The target was a bacterial DUF4209 domain-containing protein: MDINKYIDEIILHSHFWNWAPDWQVVKEVYEAFPNSYSVLSPFAYSYLEELIRSITSEYGIEILNKDGTPQRRKVGTKLIELAIEENKHKSQELLTLLEELKLYFLTSKITDNGNNRNSVVHGYMHPKFWSDESFEKLIYDIARLSKFAGF

The starting minibinder was: SLSDAQIRFFIKIALKVLREKIREFKPDISEGELEKALKFIEELDFKHYKENGWFLDKFTHKKLVESV

A model of the two together, with the target as the first chain:
């Protein structure tokens, strides 16, 4: 897999979310230190969730509770289910991709290799057990979604 | 914060996407009109970054494309 091609695709589209400078840093760090995938995976999952949110009706708004405090934003499974529901009639390619991405949000197993958002972002397993294959697959999936998350 | 050169670097990368979006919205746009629109967006985004510390968001870019 030519991961630089996919990082460049992410950079191309991430300007519109103000993430392009950060993805350029990711590119430079990974090129210089290929074993950095373990410290970059949480960042990549953070962006994946932002990207999924960006194609839902919840993006860019703050919904308040009766007491004036912000409502909790949907995260994880609930968020991607919203994205699927709101985009199910727009493109079969997008729908198929979103269904594939649901796998990242499953309940983590006792052992995993970093292919689970919950285990990575909640610190359930030490990063040394994560793999560069899982990171590169995540980058590929983010790049594929980036084409749809524009305007 | 980014240098002026870095700011323009990221904006110029994004112009590739904006060019495609403008052509989708207005397929008969002349090359001259397209280049003027892209330059206008580039300078607006640059000024916005200099004033606020971040680029224009996707919704503002969409409105700019639809205003060509």
């Amino acid at each position: 897999m030519d991961i630089n091609k996919y990082i460049d695709e992410i950079i191309l589209h991430s300007h519109f979310w103000n993430w392009a400078p950060d993805w350029q840093v990711v590119k430079e760090v990974y090129e210089a230190f290929p074993n950095s995938y373990s410290v970059l995976s949480p960042f990549a999952y953070s962006y994946l969730e932002e990207l999924i949110r960006s194609i839902t009706s919840e993006y860019g708004i703050e919904i308040l509770n009766k007491d004036g405090t912000p409502q909790r934003r949907k995260v994880g499974t609930k968020l991607i289910e919203l994205a699927i529901e709101e985009n199910k009639h727009k493109s079969q390619e997008l729908l198929t991709l979103l269904e594939e991405l649901k796998l990242y949000f499953l309940t983590s197993k006792i052992t995993d290799n970093g292919n689970n958002r919950n285990s990575v972002v909640h610190g359930y397993m030490h990063p040394k057990f994560w793999s560069d294959e899982s990171f590169e697959k995540l980058i590929y999936d983010i790049a594929r979604l980036s084409k749809f998350a524009g305007f | 914060s980014l240098s002026d050169a870095q700011i323009r670097f990221f904006i110029k990368i994004a112009l590739k996407v904006l060019r495609e979006k403008i052509r989708e919205f207005k397929p008969d746009i002349s090359e001259g009109e397209l280049e003027k629109a892209l330059k206008f967006i580039e300078e607006l985004d640059f000024k916005h970054y200099k004033e606020n510390g971040w680029f224009l968001d996707k919704f503002t870019h969409k409105k700019l494309v639809e205003s060509v």

All structures and binding outcomes here were computed by a prediction model, and none was measured experimentally.

## Mutant 1

The starting design served as the template, the best design so far. The binder's Phe10→Leu and Ile11→Val changed helix 1, where Phe10 lay against the target's Ala20, Pro21 and Gln24, and Ile11 grazed its His15. The mutant came out far behind in the prediction, with no reliable binding pose. Both side chains shrank, and leucine may have covered that patch less well than a flat ring.

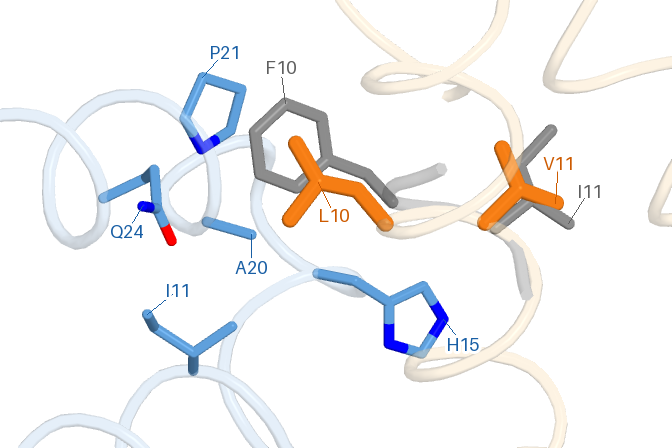
Phe10→Leu and Ile11→Val near target Ile11, His15, Ala20, Pro21 and Gln24, with old side chains gray, new ones orange and target residues blue. Dashes in these pictures mark polar contacts in a single prediction; the text counts only contacts that most of the models share.

## Mutant 2

Phe10→Thr altered the same three-residue contact, while Phe59→Leu replaced a helix 3 ring resting on the target's Tyr59. The modelled interface deteriorated sharply, and the binder could not be placed with confidence. Losing two aromatic rings probably removed too much nonpolar surface.

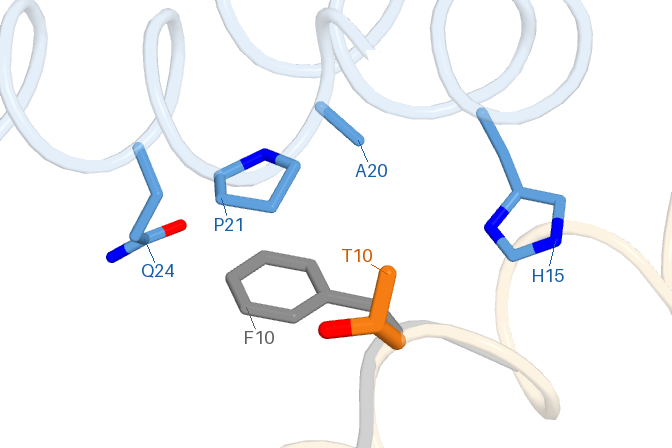
Phe10→Thr with target His15, Ala20, Pro21 and Gln24.

## Mutant 3

Phe10→Leu and Phe59→Lys again changed the residues facing the target's Pro21 and Tyr59. This was expected to reduce affinity greatly, and no dependable pose emerged. A flexible, charged lysine was plausibly a poor substitute for ring-to-ring packing, although the Phe10 change could also have been responsible.

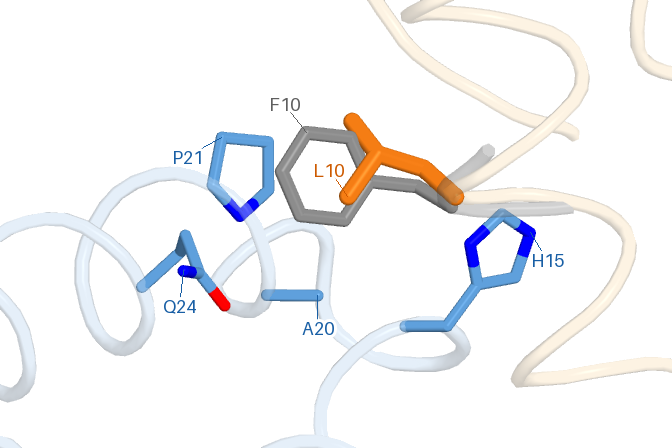
Phe10→Leu with target His15, Ala20, Pro21 and Gln24.

## Mutant 4

Leu18→Met changed a helix 1 contact with the target's Phe16 and Phe151. Lys58→Tyr changed a helix 3 residue that packed against target Phe16, Trp17 and Tyr59, hydrogen-bonded to the Ser54 backbone, and shared a backbone-to-backbone bond with Phe16. By the score, the mutant was far inferior, and its placement was uncertain. A rigid ring may not have fitted where slender lysine reached a backbone oxygen.

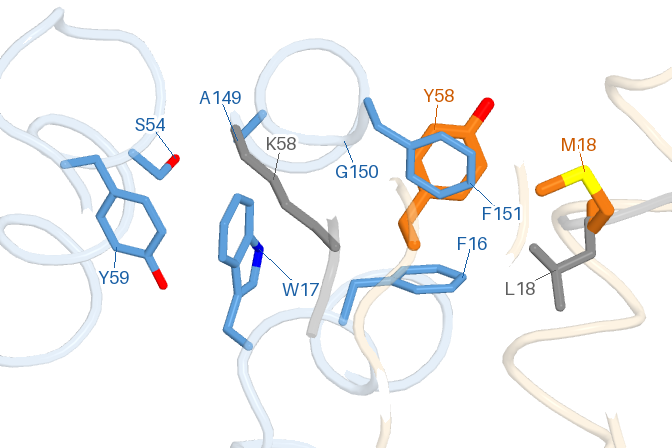
Lys58→Tyr and Leu18→Met among target Phe16, Trp17, Ser54, Tyr59, Ala149, Gly150 and Phe151.

## Mutant 5

Phe10→Trp, Asp45→Leu and Trp54→Ala were combined. Phe10 covered the target's Pro21 patch, Asp45 in helix 2 hydrogen-bonded to its His15, and the loop residue Trp54 brushed its Asn18. The prediction put the mutant far behind, without a trustworthy pose. Leucine's side chain cannot hydrogen-bond, and tryptophan may have crowded position 10.

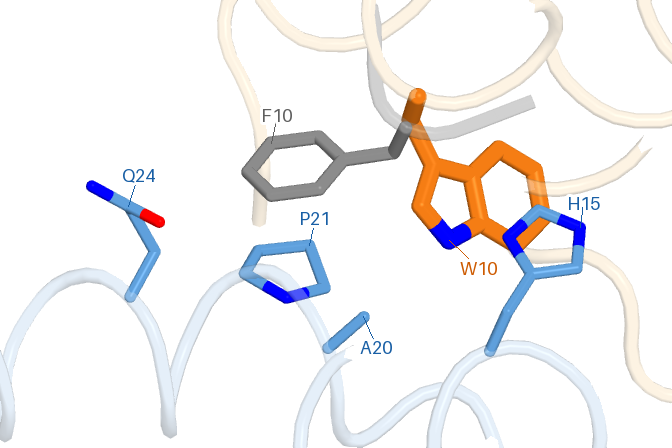
Phe10→Trp with target His15, Ala20, Pro21 and Gln24.

## Mutant 6

This mutant carried Ile11→Thr, Lys21→Val and Phe55→Gln. Ile11 grazed the target's His15, and Lys21 in helix 1 lay against its Phe151 and hydrogen-bonded to that residue's backbone. The loop residue Phe55 packed against target His15, Asn18 and Pro21, with a backbone bond to Asn18. A large reduction in affinity was expected, and docking was uncertain. Valine lacked lysine's reach and amine, and glutamine offered no ring, so either might have contributed.

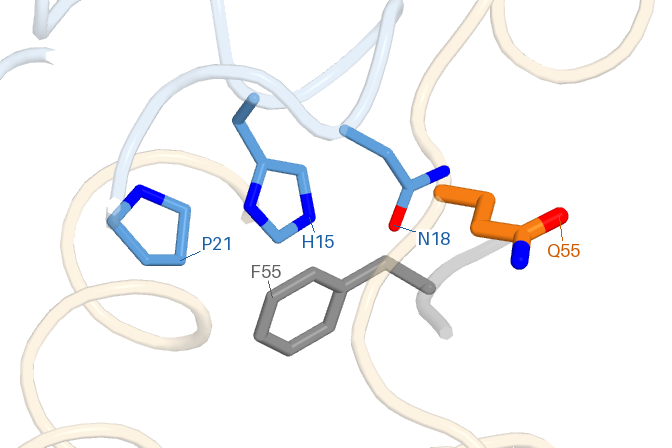
Phe55→Gln with target His15, Asn18 and Pro21.

## Mutant 7

Ala14→Leu, Lys21→Tyr and Asp57→Asn were made together. Ala14 in helix 1 nestled against the target's His15 and Phe16, Lys21 bonded to its Phe151, and the loop residue Asp57 skimmed its Phe16. The modelled interface deteriorated badly, leaving no clear pose. Leucine may have been too bulky for alanine's space, and tyrosine lacked lysine's positive charge, which probably suited the target's C-terminal Phe151.

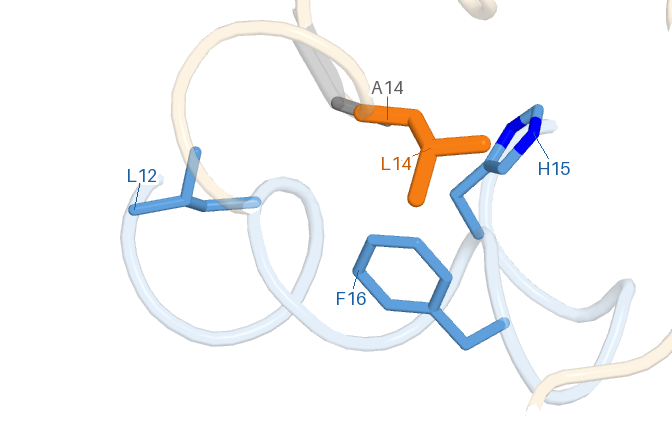
Ala14→Leu with target Leu12, His15 and Phe16.

## Mutant 8

Asp45→Glu lengthened the hydrogen-bond partner of the target's His15. Phe59→Met and Val65→Ala changed helix 3 contacts with its Tyr59 and Phe151, respectively. The mutant scored as far inferior and had no convincing pose. Glutamate kept the charge but may have misplaced it, while the other changes probably thinned the packing.

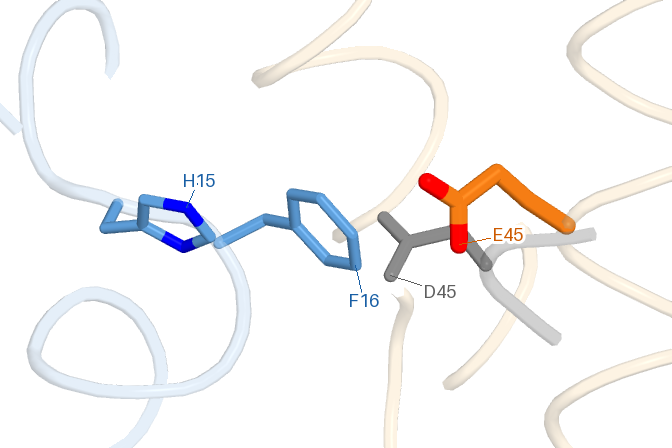
Asp45→Glu with target His15 and Phe16.

## Mutant 9

Phe40→Lys changed a helix 2 residue with no consistent target contact, and Trp54→Arg changed one that brushed the target's Asn18. The mutant came out ahead in the prediction and became the template. Lys40 made no steady contact either, Arg54 only grazed Asn18, and the binder's Ile13 stopped packing against the target's Ile11. These contacts did not explain the gain.

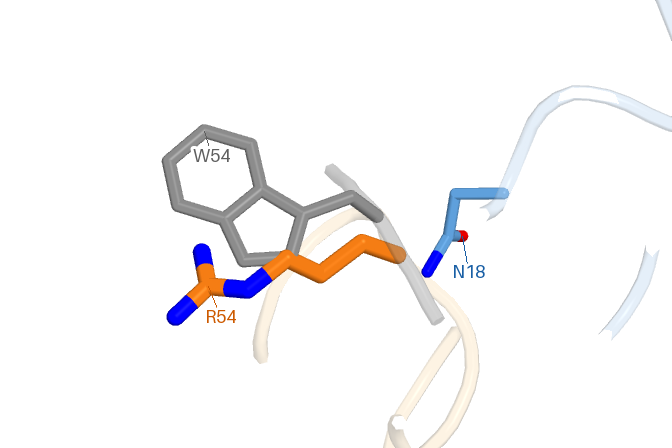
Trp54→Arg beside target Asn18.

## Mutant 10

Leu2→Val shortened a residue in the N-terminal loop that rested on the target's Pro21. Lys62→Leu altered a helix 3 contact with its Phe151. Affinity was expected to fall steeply relative to the new template, and the pose was unreliable. Valine may have fallen short of the proline, or lysine's length and charge may have mattered near the target's C-terminus.

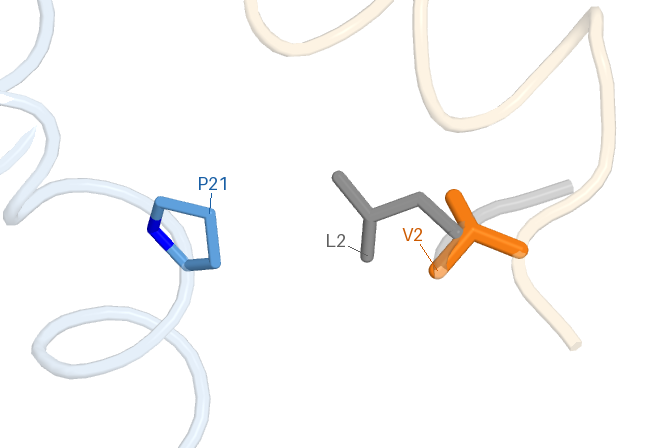
Leu2→Val beside target Pro21.

## Mutant 11

Leu2→Phe enlarged the residue on the target's Pro21, and Asp57→Ala trimmed the one skimming its Phe16. In the prediction this mutant fell far behind, with no settled pose. The ring may have fitted poorly, or aspartate may have helped shape the loop leading into helix 3.

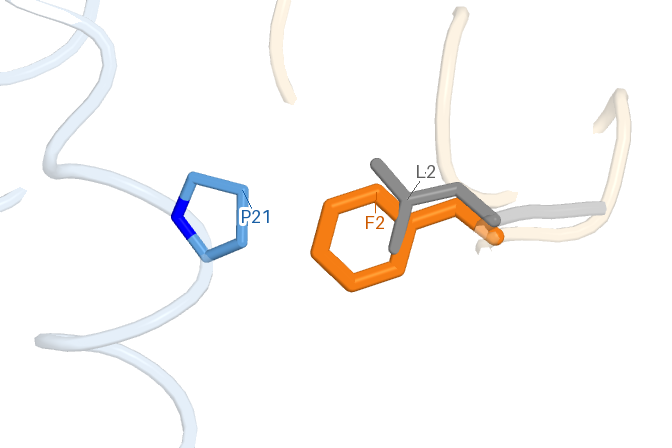
Leu2→Phe beside target Pro21.

## Mutant 12

Ala14→Tyr changed the small residue against the target's His15 and Phe16, and Phe55→Leu changed the ring against its His15, Asn18 and Pro21. The modelled interface deteriorated greatly, and no pose could be trusted. Added bulk at 14 and lost ring surface at 55 were both plausible causes.

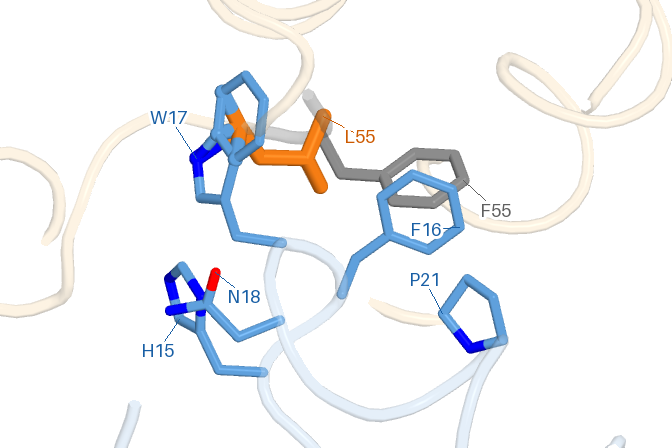
Phe55→Leu with target His15, Phe16, Trp17, Asn18 and Pro21.

## Mutant 13

Leu18→Val shortened a residue touching the target's Phe16 and Phe151, while Arg54→Phe replaced one grazing its Asn18. The mutant was superior by the score and took over as the template. Val18 kept only the Phe16 contact, and Phe54 now packed against Asn18. The ring's closer fit may have helped, but neither change was tested alone.

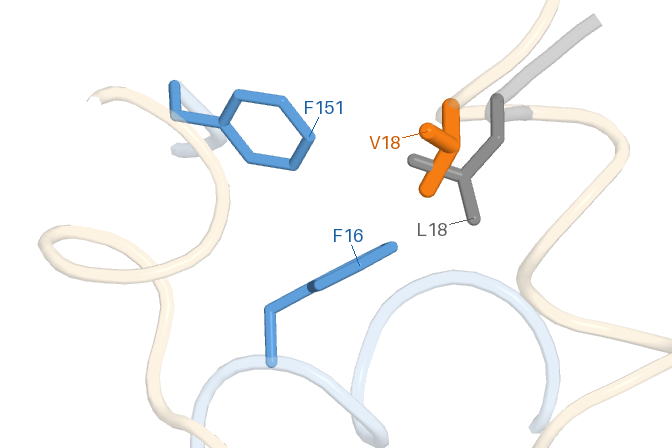
Leu18→Val with target Phe16 and Phe151.

## Mutant 14

Val18→Leu reversed the change next to the target's Phe16, and Asp45→Ala replaced the hydrogen-bond partner of its His15. The pair was expected to reduce affinity severely and gave no credible pose. Earlier templates had accommodated Leu18, so losing aspartate's bond was the likelier cause.

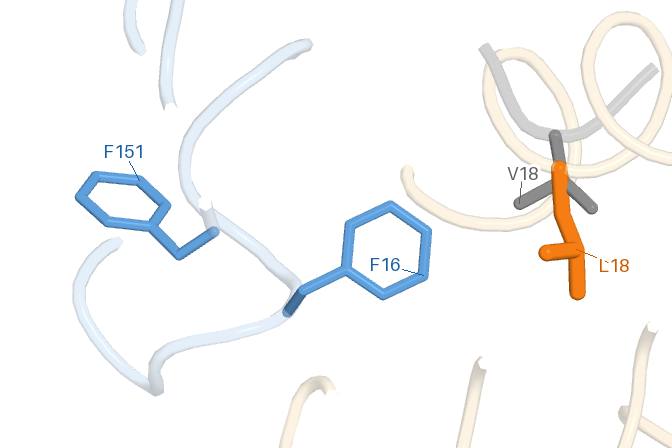
Val18→Leu with target Phe16 and Phe151.

## Mutant 15

Phe54→Arg and Leu56→Ile changed two loop residues, the first packed against the target's Asn18 and the second just reaching its His15. The result was far inferior by the score, with the binder's position left uncertain. Arg54 had been tolerated before, so isoleucine's branching near the backbone may have disturbed the loop, or arginine may have paired poorly with Val18.

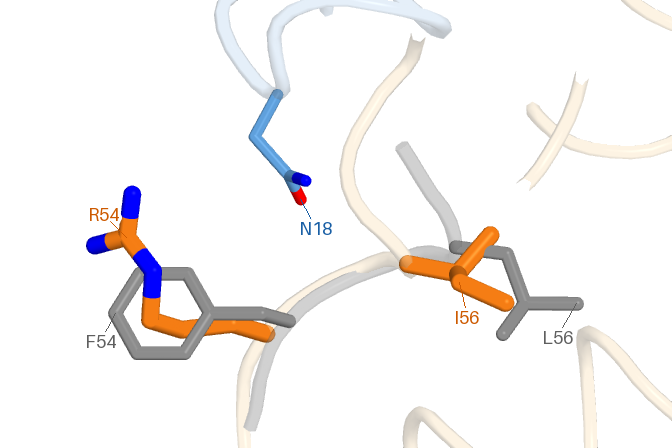
Phe54→Arg and Leu56→Ile near target Asn18.

## Mutant 16

Gln6→Glu, Phe9→Trp and Lys16→Ile all lay in helix 1. Gln6 had no consistent target contact, Phe9 brushed the target's Gln24, and Lys16 rested on its Leu12. The modelled interface improved, and all three changes were kept. Glu6 still made no steady contact, Trp9 packed against Gln24, and Ile16 stayed on Leu12. A wider ring and a nonpolar partner for leucine may both have helped, though their effects were not separated.

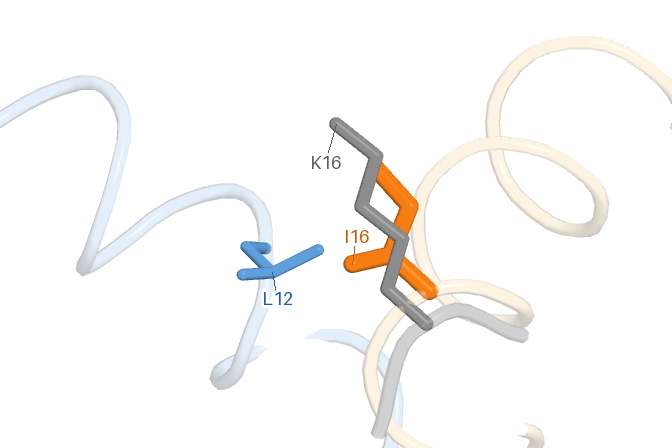
Lys16→Ile beside target Leu12.

## What the predictions favored

Mutant 16 was the best design overall, far ahead of the start in the prediction and with a confidently modelled interface. It carried Gln6→Glu, Phe9→Trp, Lys16→Ile, Leu18→Val, Phe40→Lys and Trp54→Phe.

Its sequence was: SLSDAEIRWFIKIALIVVREKIREFKPDISEGELEKALKKIEELDFKHYKENGFFLDKFTHKKLVESV

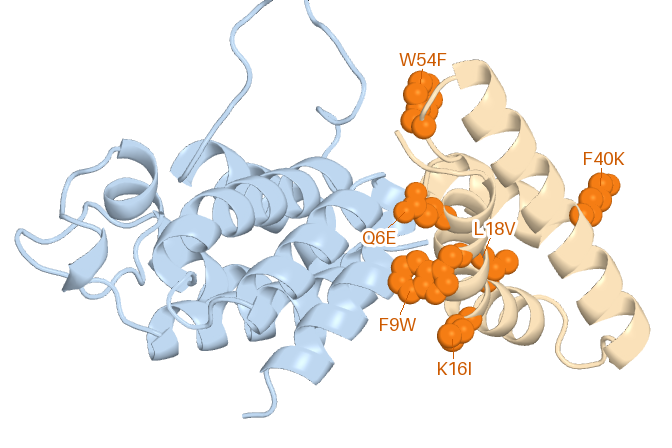
The whole final complex, with the target pale blue, the binder pale orange and side chains differing from the start as orange spheres.

Every mutant combined changes, so preferences at single positions remained inferences. The predictions favored nonpolar cover for the target's Leu12-to-Gln24 stretch. The binder supplied rings at Trp9, Phe10 and Phe55, aliphatic side chains at Leu2, Ile11, Ile16, Val17 and Val18, and a small Ala14 against target His15 and Phe16. Binder Phe59 met the target's Tyr59, while His61 and Lys62 lay against its Phe151.

The favored polar anchors were binder Asp45 for the target's His15, Lys21 for its Phe151 backbone, and Lys58, which in the final model bonded to target Phe16, Ser54 and Ala149. The predictions argued against replacing these anchors, enlarging Ala14, or exchanging Leu2 or the phenylalanines at 10, 55 and 59. Predicted gains came from mutants that kept this core and varied the residues around it.